# Nanobody design against a Streptomyces DUF6233 domain-containing protein

Target sequence: MTPARAASRPRGRRCWRRTGRWRWLRWQLGQVQKRIRDLEEQERAALRWKIQPKTPTSAALLHRGDCGLYQAQIGFIDQDYALVAVTMPDIELCEACRPDIGLGQE

Starting nanobody, numbered sequentially along the chain: EVQLVESGGGLVQPGGSLRLSCAASGGTSGDSLDGWFRQAPGKEREFVAAIWRPIGSIAYADSVKGRFTISADNSKNTAYLQMNSLKPEDTAVYYCAKQNIDEPADWGQGTLVTVSS

The two are predicted to dock like this:
Amino acid sequence: MTPARAASRPRGRRCWRRTGRWRWLRWQLGQVQKRIRDLEEQERAALRWKIQPKTPTSAALLHRGDCGLYQAQIGFIDQDYALVAVTMPDIELCEACRPDIGLGQE
Amino acid sequence: EVQLVESGGGLVQPGGSLRLSCAASGGTSGDSLDGWFRQAPGKEREFVAAIWRPIGSIAYADSVKGRFTISADNSKNTAYLQMNSLKPEDTAVYYCAKQNIDEPADWGQGTLVTVSS
């Protein structure tokens, strides 16, 4: 009955076979949980660009999230939004961090 | 969590018009980008049009300038895409997207637009 070799090493006692099935299921649960965590982290990482707001004396500026000249930790946007911002005439690009290059290089 | 509901897609002949709507629910006030993207079968998703609310700055992809018009009704939290002079190459699934600043973007499920005689 047992596919001969999926369980070859863990086959000592009867409790091994029952615990082997539960260990496999727990392993599968762990893989799903890891995938969920990875997807959540990927979603947060998509906020790697930021918009410095317009002021009466300056246009809005697009920056990389790690820009050294604009260090505020607000205004984050994801890559799809950043790509749109590059096309908007009312949004300028930071010359120091060059977000246009980062968006083209992925 | 913003939920986006697209409507207005369908089959139309070349030269025809369609108006897409994207109603957002659960959204908040504040600056956001509301946009339209499209994906033809076997192609990468491409930008179509976007409007930055409440400022009203607008951008279009070169391929749709002069034919498509984006607008928004802030009181209804709804964005619109008026598509005129449609061509077969406009055939795609159209997605609306909305990103509030400091939040991940939210996407609609897509509405199919087919331009064919």

All complexes here are computer models, and the binding outcomes are predicted from them rather than measured.

1. What happens when the binder takes Ile58Gly in CDR2 and Glu103Val in CDR3? Predicted affinity decreases, and the starting design remains the parent sequence. Ile58 only grazes target Pro89, as Glu103 does target Phe76. The variant cannot be placed reliably on the target, and such light contacts do not explain the loss.

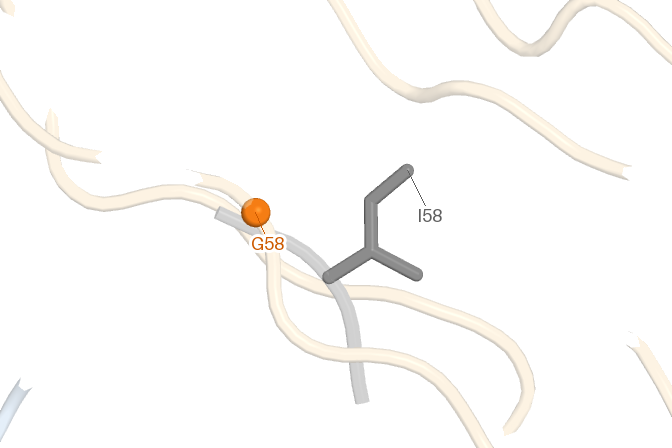
Ile58Gly, with no target residue near enough to draw; close-ups show old side chains in gray, new ones in orange and target residues in blue. The close-ups each come from a single predicted structure, whose polar contacts are dashed; the description keeps to bonds found in a majority of the models.

2. How do Asp102Val and Glu103Met fare together in CDR3? The variant is a poorer predicted binder and is dropped. Asp102 lies against target Ile74 and Gly75 and hydrogen-bonds to the backbone of Gly75 and Phe76. Valine's side chain cannot make such bonds, a plausible cost, but the variant's pose is uncertain and either mutation could contribute.

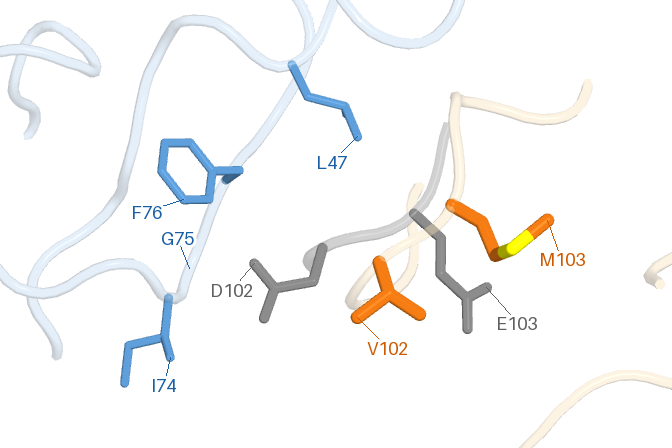
Asp102Val and Glu103Met laid onto the parent's pose, beside target Leu47, Ile74, Gly75 and Phe76.

3. What does Ile101Phe do in CDR3? Predicted affinity increases greatly, and this variant becomes the parent sequence. Isoleucine rests only on target Gly75, whereas phenylalanine also reaches target Ile51 and Ile77. The ring probably covers a hydrophobic patch between strand and loop. Binder Trp52 also gains contact with target Ala60.

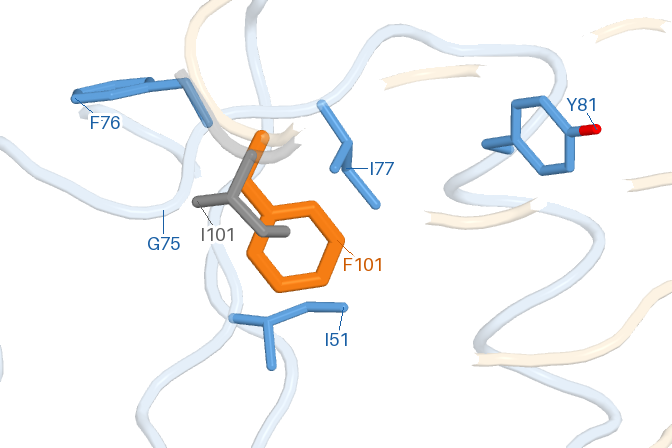
Ile101Phe among target Ile51, Gly75, Phe76, Ile77 and Tyr81.

4. What about Phe101Trp at the same position? The modelled interface deteriorates, so phenylalanine stays. Tryptophan meets the same target residues. Elsewhere, binder Ala105 gains contacts with target Asp78 and Tyr81, while binder Leu33 loses target Ile77. The larger ring may disturb neighbouring packing.

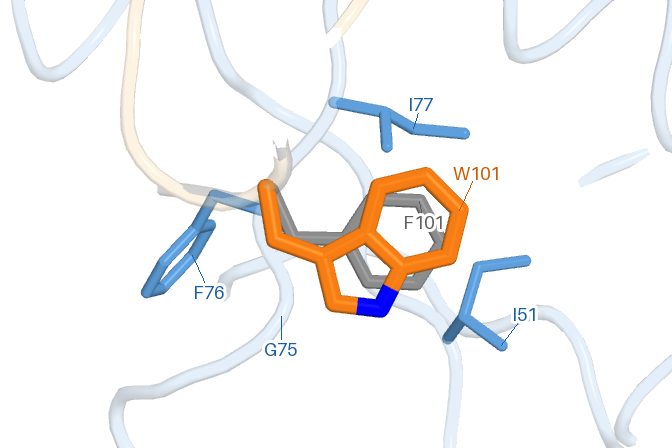
Phe101Trp beside target Ile51, Gly75, Phe76 and Ile77.

5. How does the binder respond to Ile51Val in CDR2? Predicted affinity is about the same, and the parent sequence is kept. Either side chain merely brushes target Met88, which suggests that the lost methyl group matters little. Framework Phe37 gains contact with target Val84 without evident benefit.

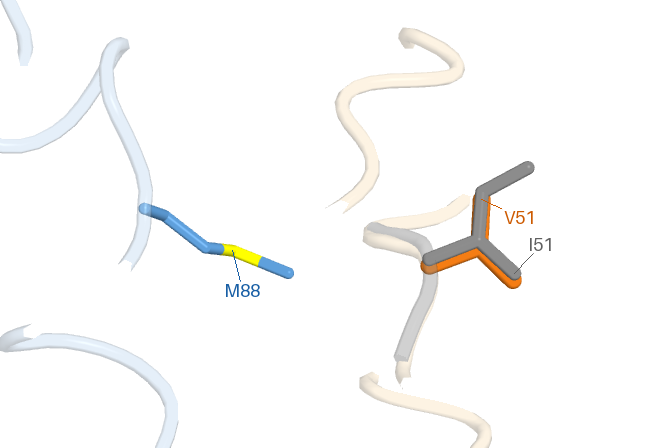
Binder Ile51Val near target Met88.

6. What follows from Ser57Gly in CDR2? The variant is inferior by the score and is set aside. Serine sits against target Asp90 and hydrogen-bonds to it, while glycine only skims Met88 and Asp90. Losing the hydroxyl is a likely cost, although binder Leu33 and Gln99 also lose packing with target Ile77 and Asp78, respectively.

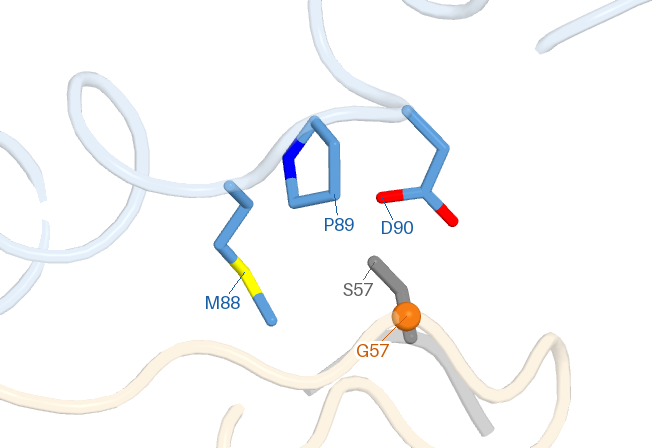
Ser57Gly beside target Met88, Pro89 and Asp90.

7. What comes of pairing Leu33Phe in CDR1 with Ala105Met in CDR3? The modelled interface improves greatly, and both mutations enter the parent sequence. Phe33 keeps leucine's packing against target Ile77, Tyr81 and Met88, though not its backbone hydrogen bond to Tyr81. Ala105 hardly reaches target Asp78, whereas Met105 lies against Asp80 and Tyr81 on the target helix. Binder Gln99 gains a hydrogen bond to target Asp78, and binder Pro104 leaves target Glu43. Fuller packing around Tyr81 may explain the gain, but neither mutation can be credited alone.

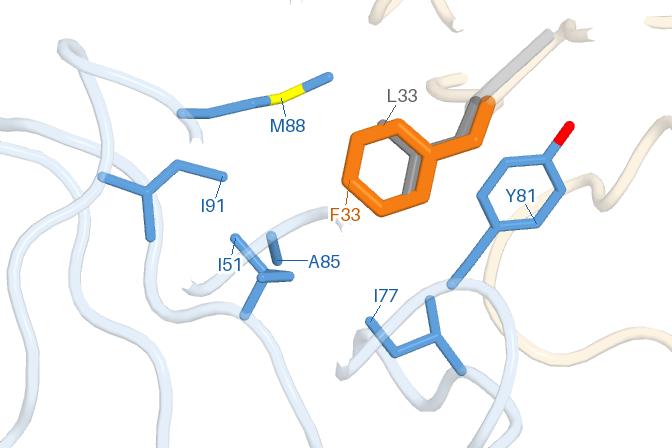
Leu33Phe among target Ile51, Ile77, Tyr81, Ala85, Met88 and Ile91.

8. How do Trp52Val in CDR2 and Phe101Ile in CDR3 affect the design? Predicted affinity decreases sharply, and neither is kept. Trp52 spans target Ile51, Ala60, Met88 and Ile91, of which valine retains only Met88. Ile101 holds target Gly75 but gives up Ile51 and Ile77. Both smaller side chains appear to uncover hydrophobic surface, consistent with the earlier comparison at position 101.

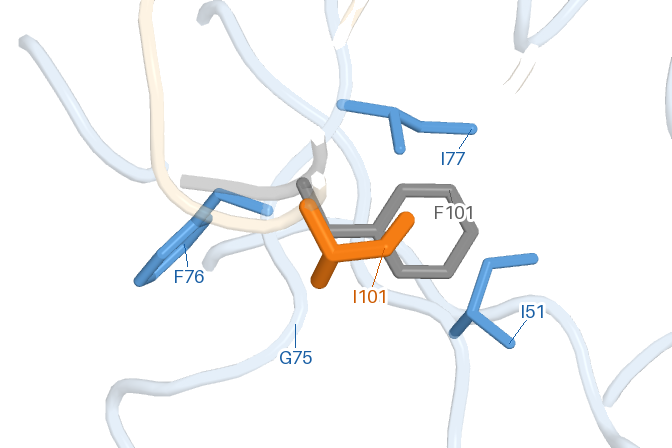
Phe101Ile beside target Ile51, Gly75, Phe76 and Ile77.

9. What is the effect of Phe33Glu in CDR1? The variant is a far poorer predicted binder, so Phe33 stays. No dependable pose emerges. The parent's ring sits among target Ile77, Tyr81 and Met88, where burying a carboxylate without a positive partner would probably be costly.

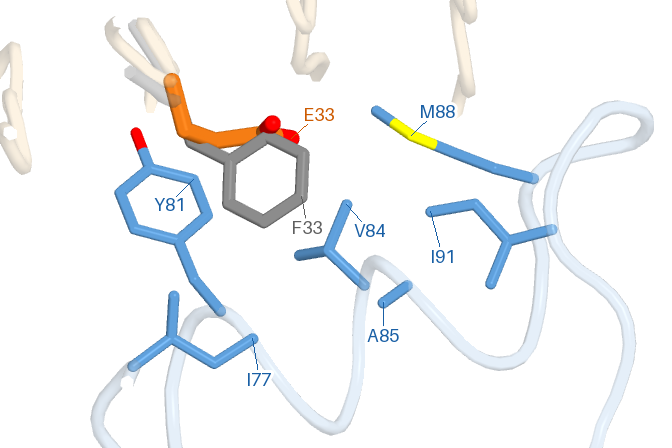
Phe33Glu laid onto the parent's pose, near target Ile77, Tyr81 and Met88.

10. How does Ser57Arg in CDR2 compare with the parent sequence? It is far inferior by the score, and serine is retained. Arginine still touches target Asp90 and replaces serine's hydrogen bond with a salt bridge. These contacts do not explain the loss, though the glycine and arginine results together suggest that a small polar residue fits best.

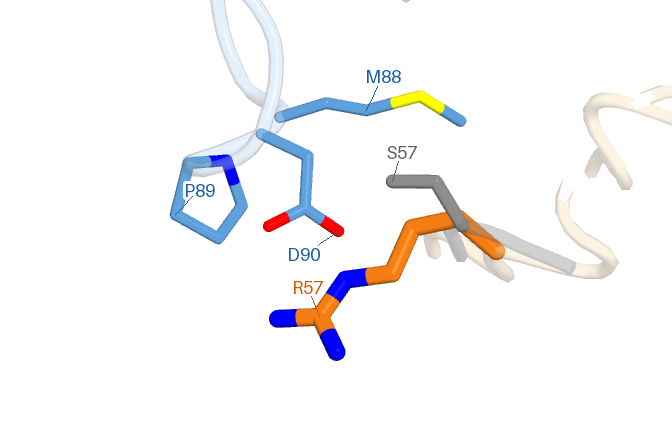
Ser57Arg beside target Met88, Pro89 and Asp90.

11. What do Asn100Asp and Met105Ser bring to CDR3? The modelled interface deteriorates markedly, and the pair is dropped. Asn100 has no stable target contact, and Asp100 just grazes target Phe76. Ser105 keeps target Tyr81 and hydrogen-bonds to Asp78, but lacks methionine's packing against Asp80. Binder Gln99 loses packing and a hydrogen bond with target Asp78, and binder Phe33 trades target Ile77 for Ile91. Lost packing or added negative charge near an acidic surface could be responsible.

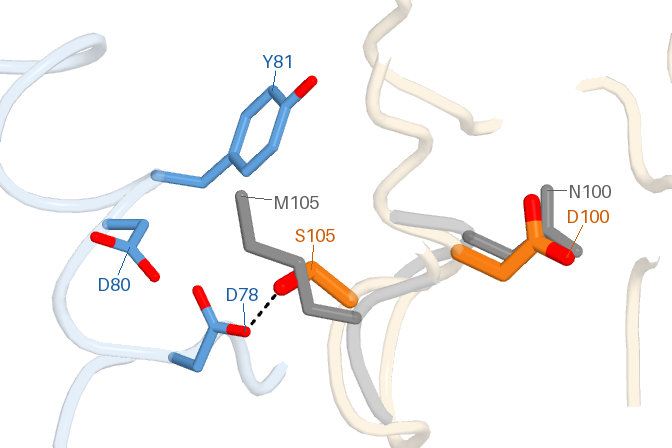
Met105Ser and Asn100Asp, with the parent laid onto the new pose, near target Asp78, Asp80 and Tyr81.

12. Where does Asp102Phe in CDR3 lead? Predicted affinity decreases steeply, and aspartate stays. The backbone-to-backbone hydrogen bond with target Phe76 survives, as does contact with Ile74, but the side-chain bonds to the Gly75 and Phe76 backbone disappear, along with packing on Gly75. This loop edge seems to need a hydrogen-bond acceptor, which the earlier valine also lacks.

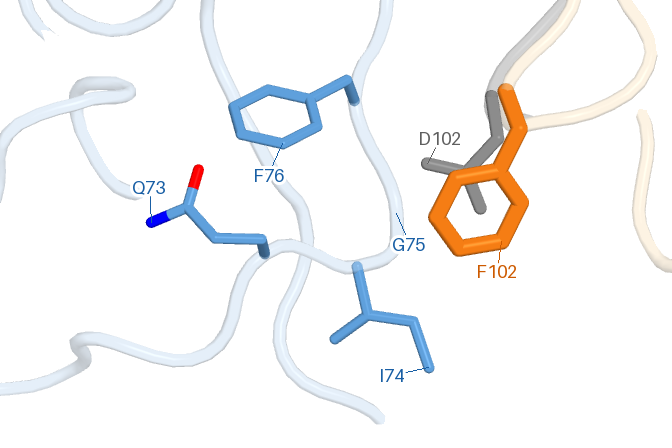
Asp102Phe beside target Gln73, Ile74, Gly75 and Phe76.

13. What does binder Ile51Val do in the current parent sequence? Predicted affinity is again essentially unchanged, and isoleucine is kept. Both residues lie at the fringe of target Met88, so the position appears to tolerate this small change. Binder Met105 picks up target Asp78 to no clear effect.

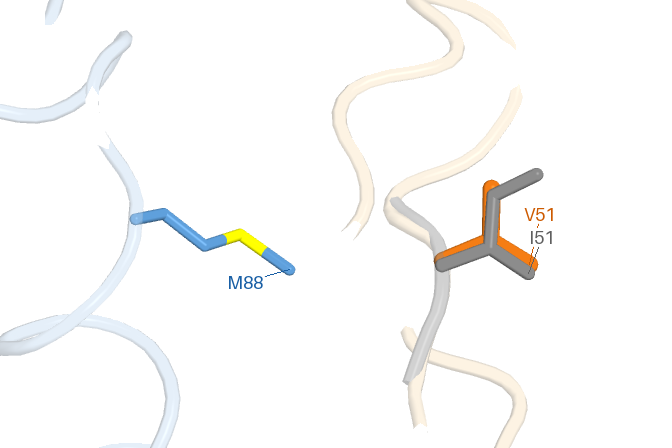
Binder Ile51Val next to target Met88.

14. How do Gly35Thr in CDR1 and Phe101Leu in CDR3 work out? The variant is a much poorer predicted binder and is discarded. In the parent sequence, the Gly35 backbone hydrogen-bonds to target Tyr81, and Phe101 covers target Ile51, Gly75 and Ile77. Threonine might crowd the tyrosine and leucine might cover less, but there is no reliable pose to check either idea.

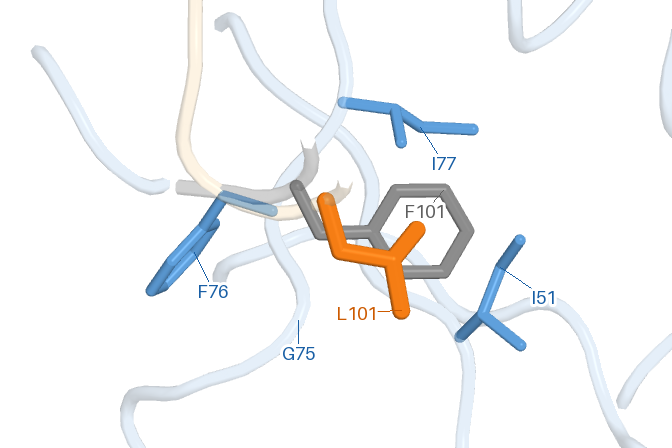
Phe101Leu beside target Ile51, Gly75, Phe76 and Ile77.

15. What changes with Ala59Pro in CDR2? The modelled interface deteriorates substantially, so alanine remains. Proline keeps alanine's contact with target Met88 and adds Val84. However, binder Trp52 leaves target Ile51 and Ala60 for Tyr81, Val84 and Ala85, and binder Phe33 loses target Met88. Proline's constrained backbone may displace these aromatic contacts.

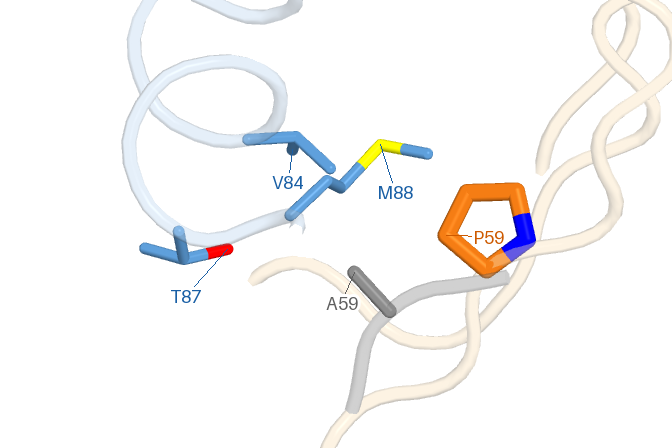
Ala59Pro beside target Val84, Thr87 and Met88.

16. What results from Gly35Val in CDR1 with Ala50Phe in CDR2? Predicted affinity decreases greatly, and the parent sequence stands. Gly35 bonds through its backbone to target Tyr81, while Ala50 lightly touches target Tyr81, Val84 and Met88. Added bulk may obstruct the target helix, although the variant's placement is uncertain and the mutations cannot be separated.

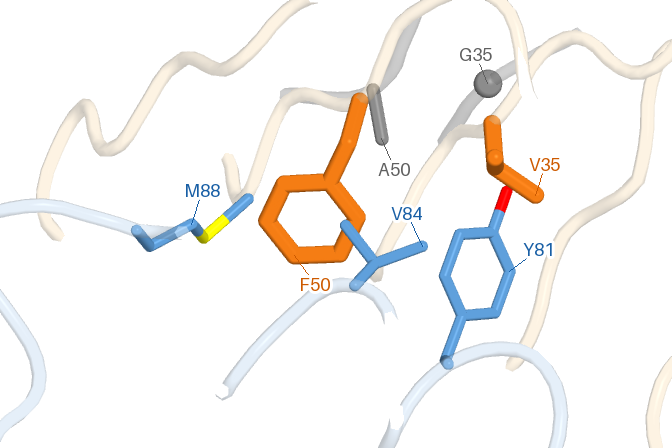
Ala50Phe and Gly35Val laid onto the parent's pose, near target Tyr81, Val84 and Met88.

17. How does Gln99Ser fare in CDR3? It is far inferior by the score and is not adopted. Glutamine lies against target Ile77, Asp78 and Tyr81 and hydrogen-bonds to both the backbone and side chain of Asp78. Serine is probably too short to do the same, though the variant yields no trustworthy pose.

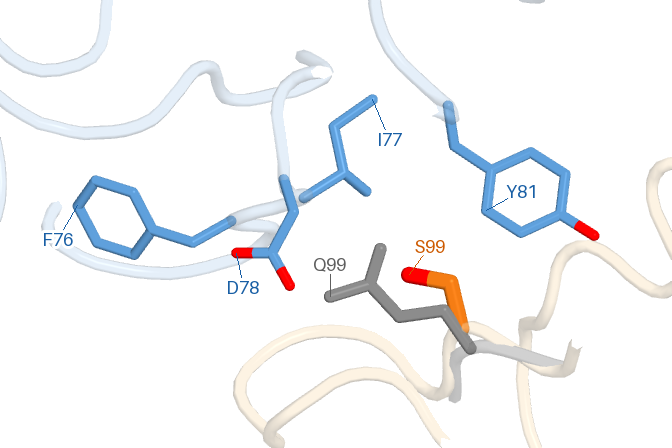
Gln99Ser beside target Phe76, Ile77, Asp78 and Tyr81.

The best design overall is variant 7, carrying Leu33Phe, Ile101Phe and Ala105Met. It is a far better predicted binder than the starting nanobody, and its interface is modelled with moderate confidence.

Final sequence: EVQLVESGGGLVQPGGSLRLSCAASGGTSGDSFDGWFRQAPGKEREFVAAIWRPIGSIAYADSVKGRFTISADNSKNTAYLQMNSLKPEDTAVYYCAKQNFDEPMDWGQGTLVTVSS

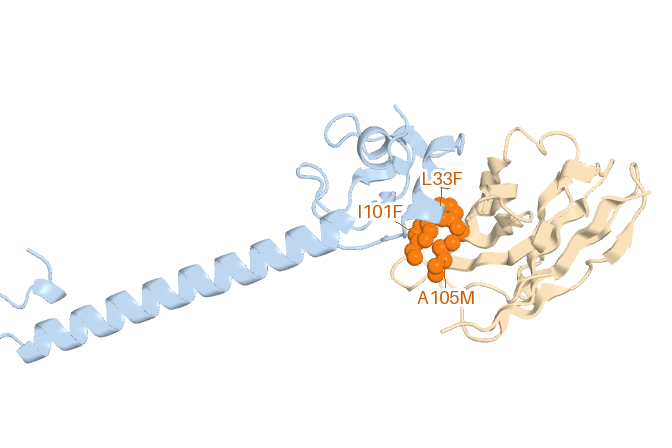
The final complex, with the target pale blue, the binder pale orange and the Leu33Phe, Ile101Phe and Ala105Met side chains as orange spheres.

The predictions favor aromatic cover for the target's hydrophobic Ile51, Ile77, Met88 and Ile91, supplied by binder Phe33, Trp52 and Phe101. The evidence is clearest at position 101, where phenylalanine outperforms both isoleucine and tryptophan. Phe33 and Met105 are favored as a pair around target Tyr81, while framework Phe37, Arg45 and Phe47 meet the same helix but remain untested.

At the polar contacts, the predictions favor binder Gln99 to reach target Asp78, Asp102 to accept bonds from the target's Gly75 and Phe76 backbone, and a small Ser57 beside target Asp90. They argue against negative charge at binder position 33, proline at 59, glycine or arginine at 57, a short side chain at 99 and a hydrophobic one at 102. With less certainty, because the mutations come in pairs, they also favor keeping positions 35 and 50 small and positions 52 and 105 large and hydrophobic.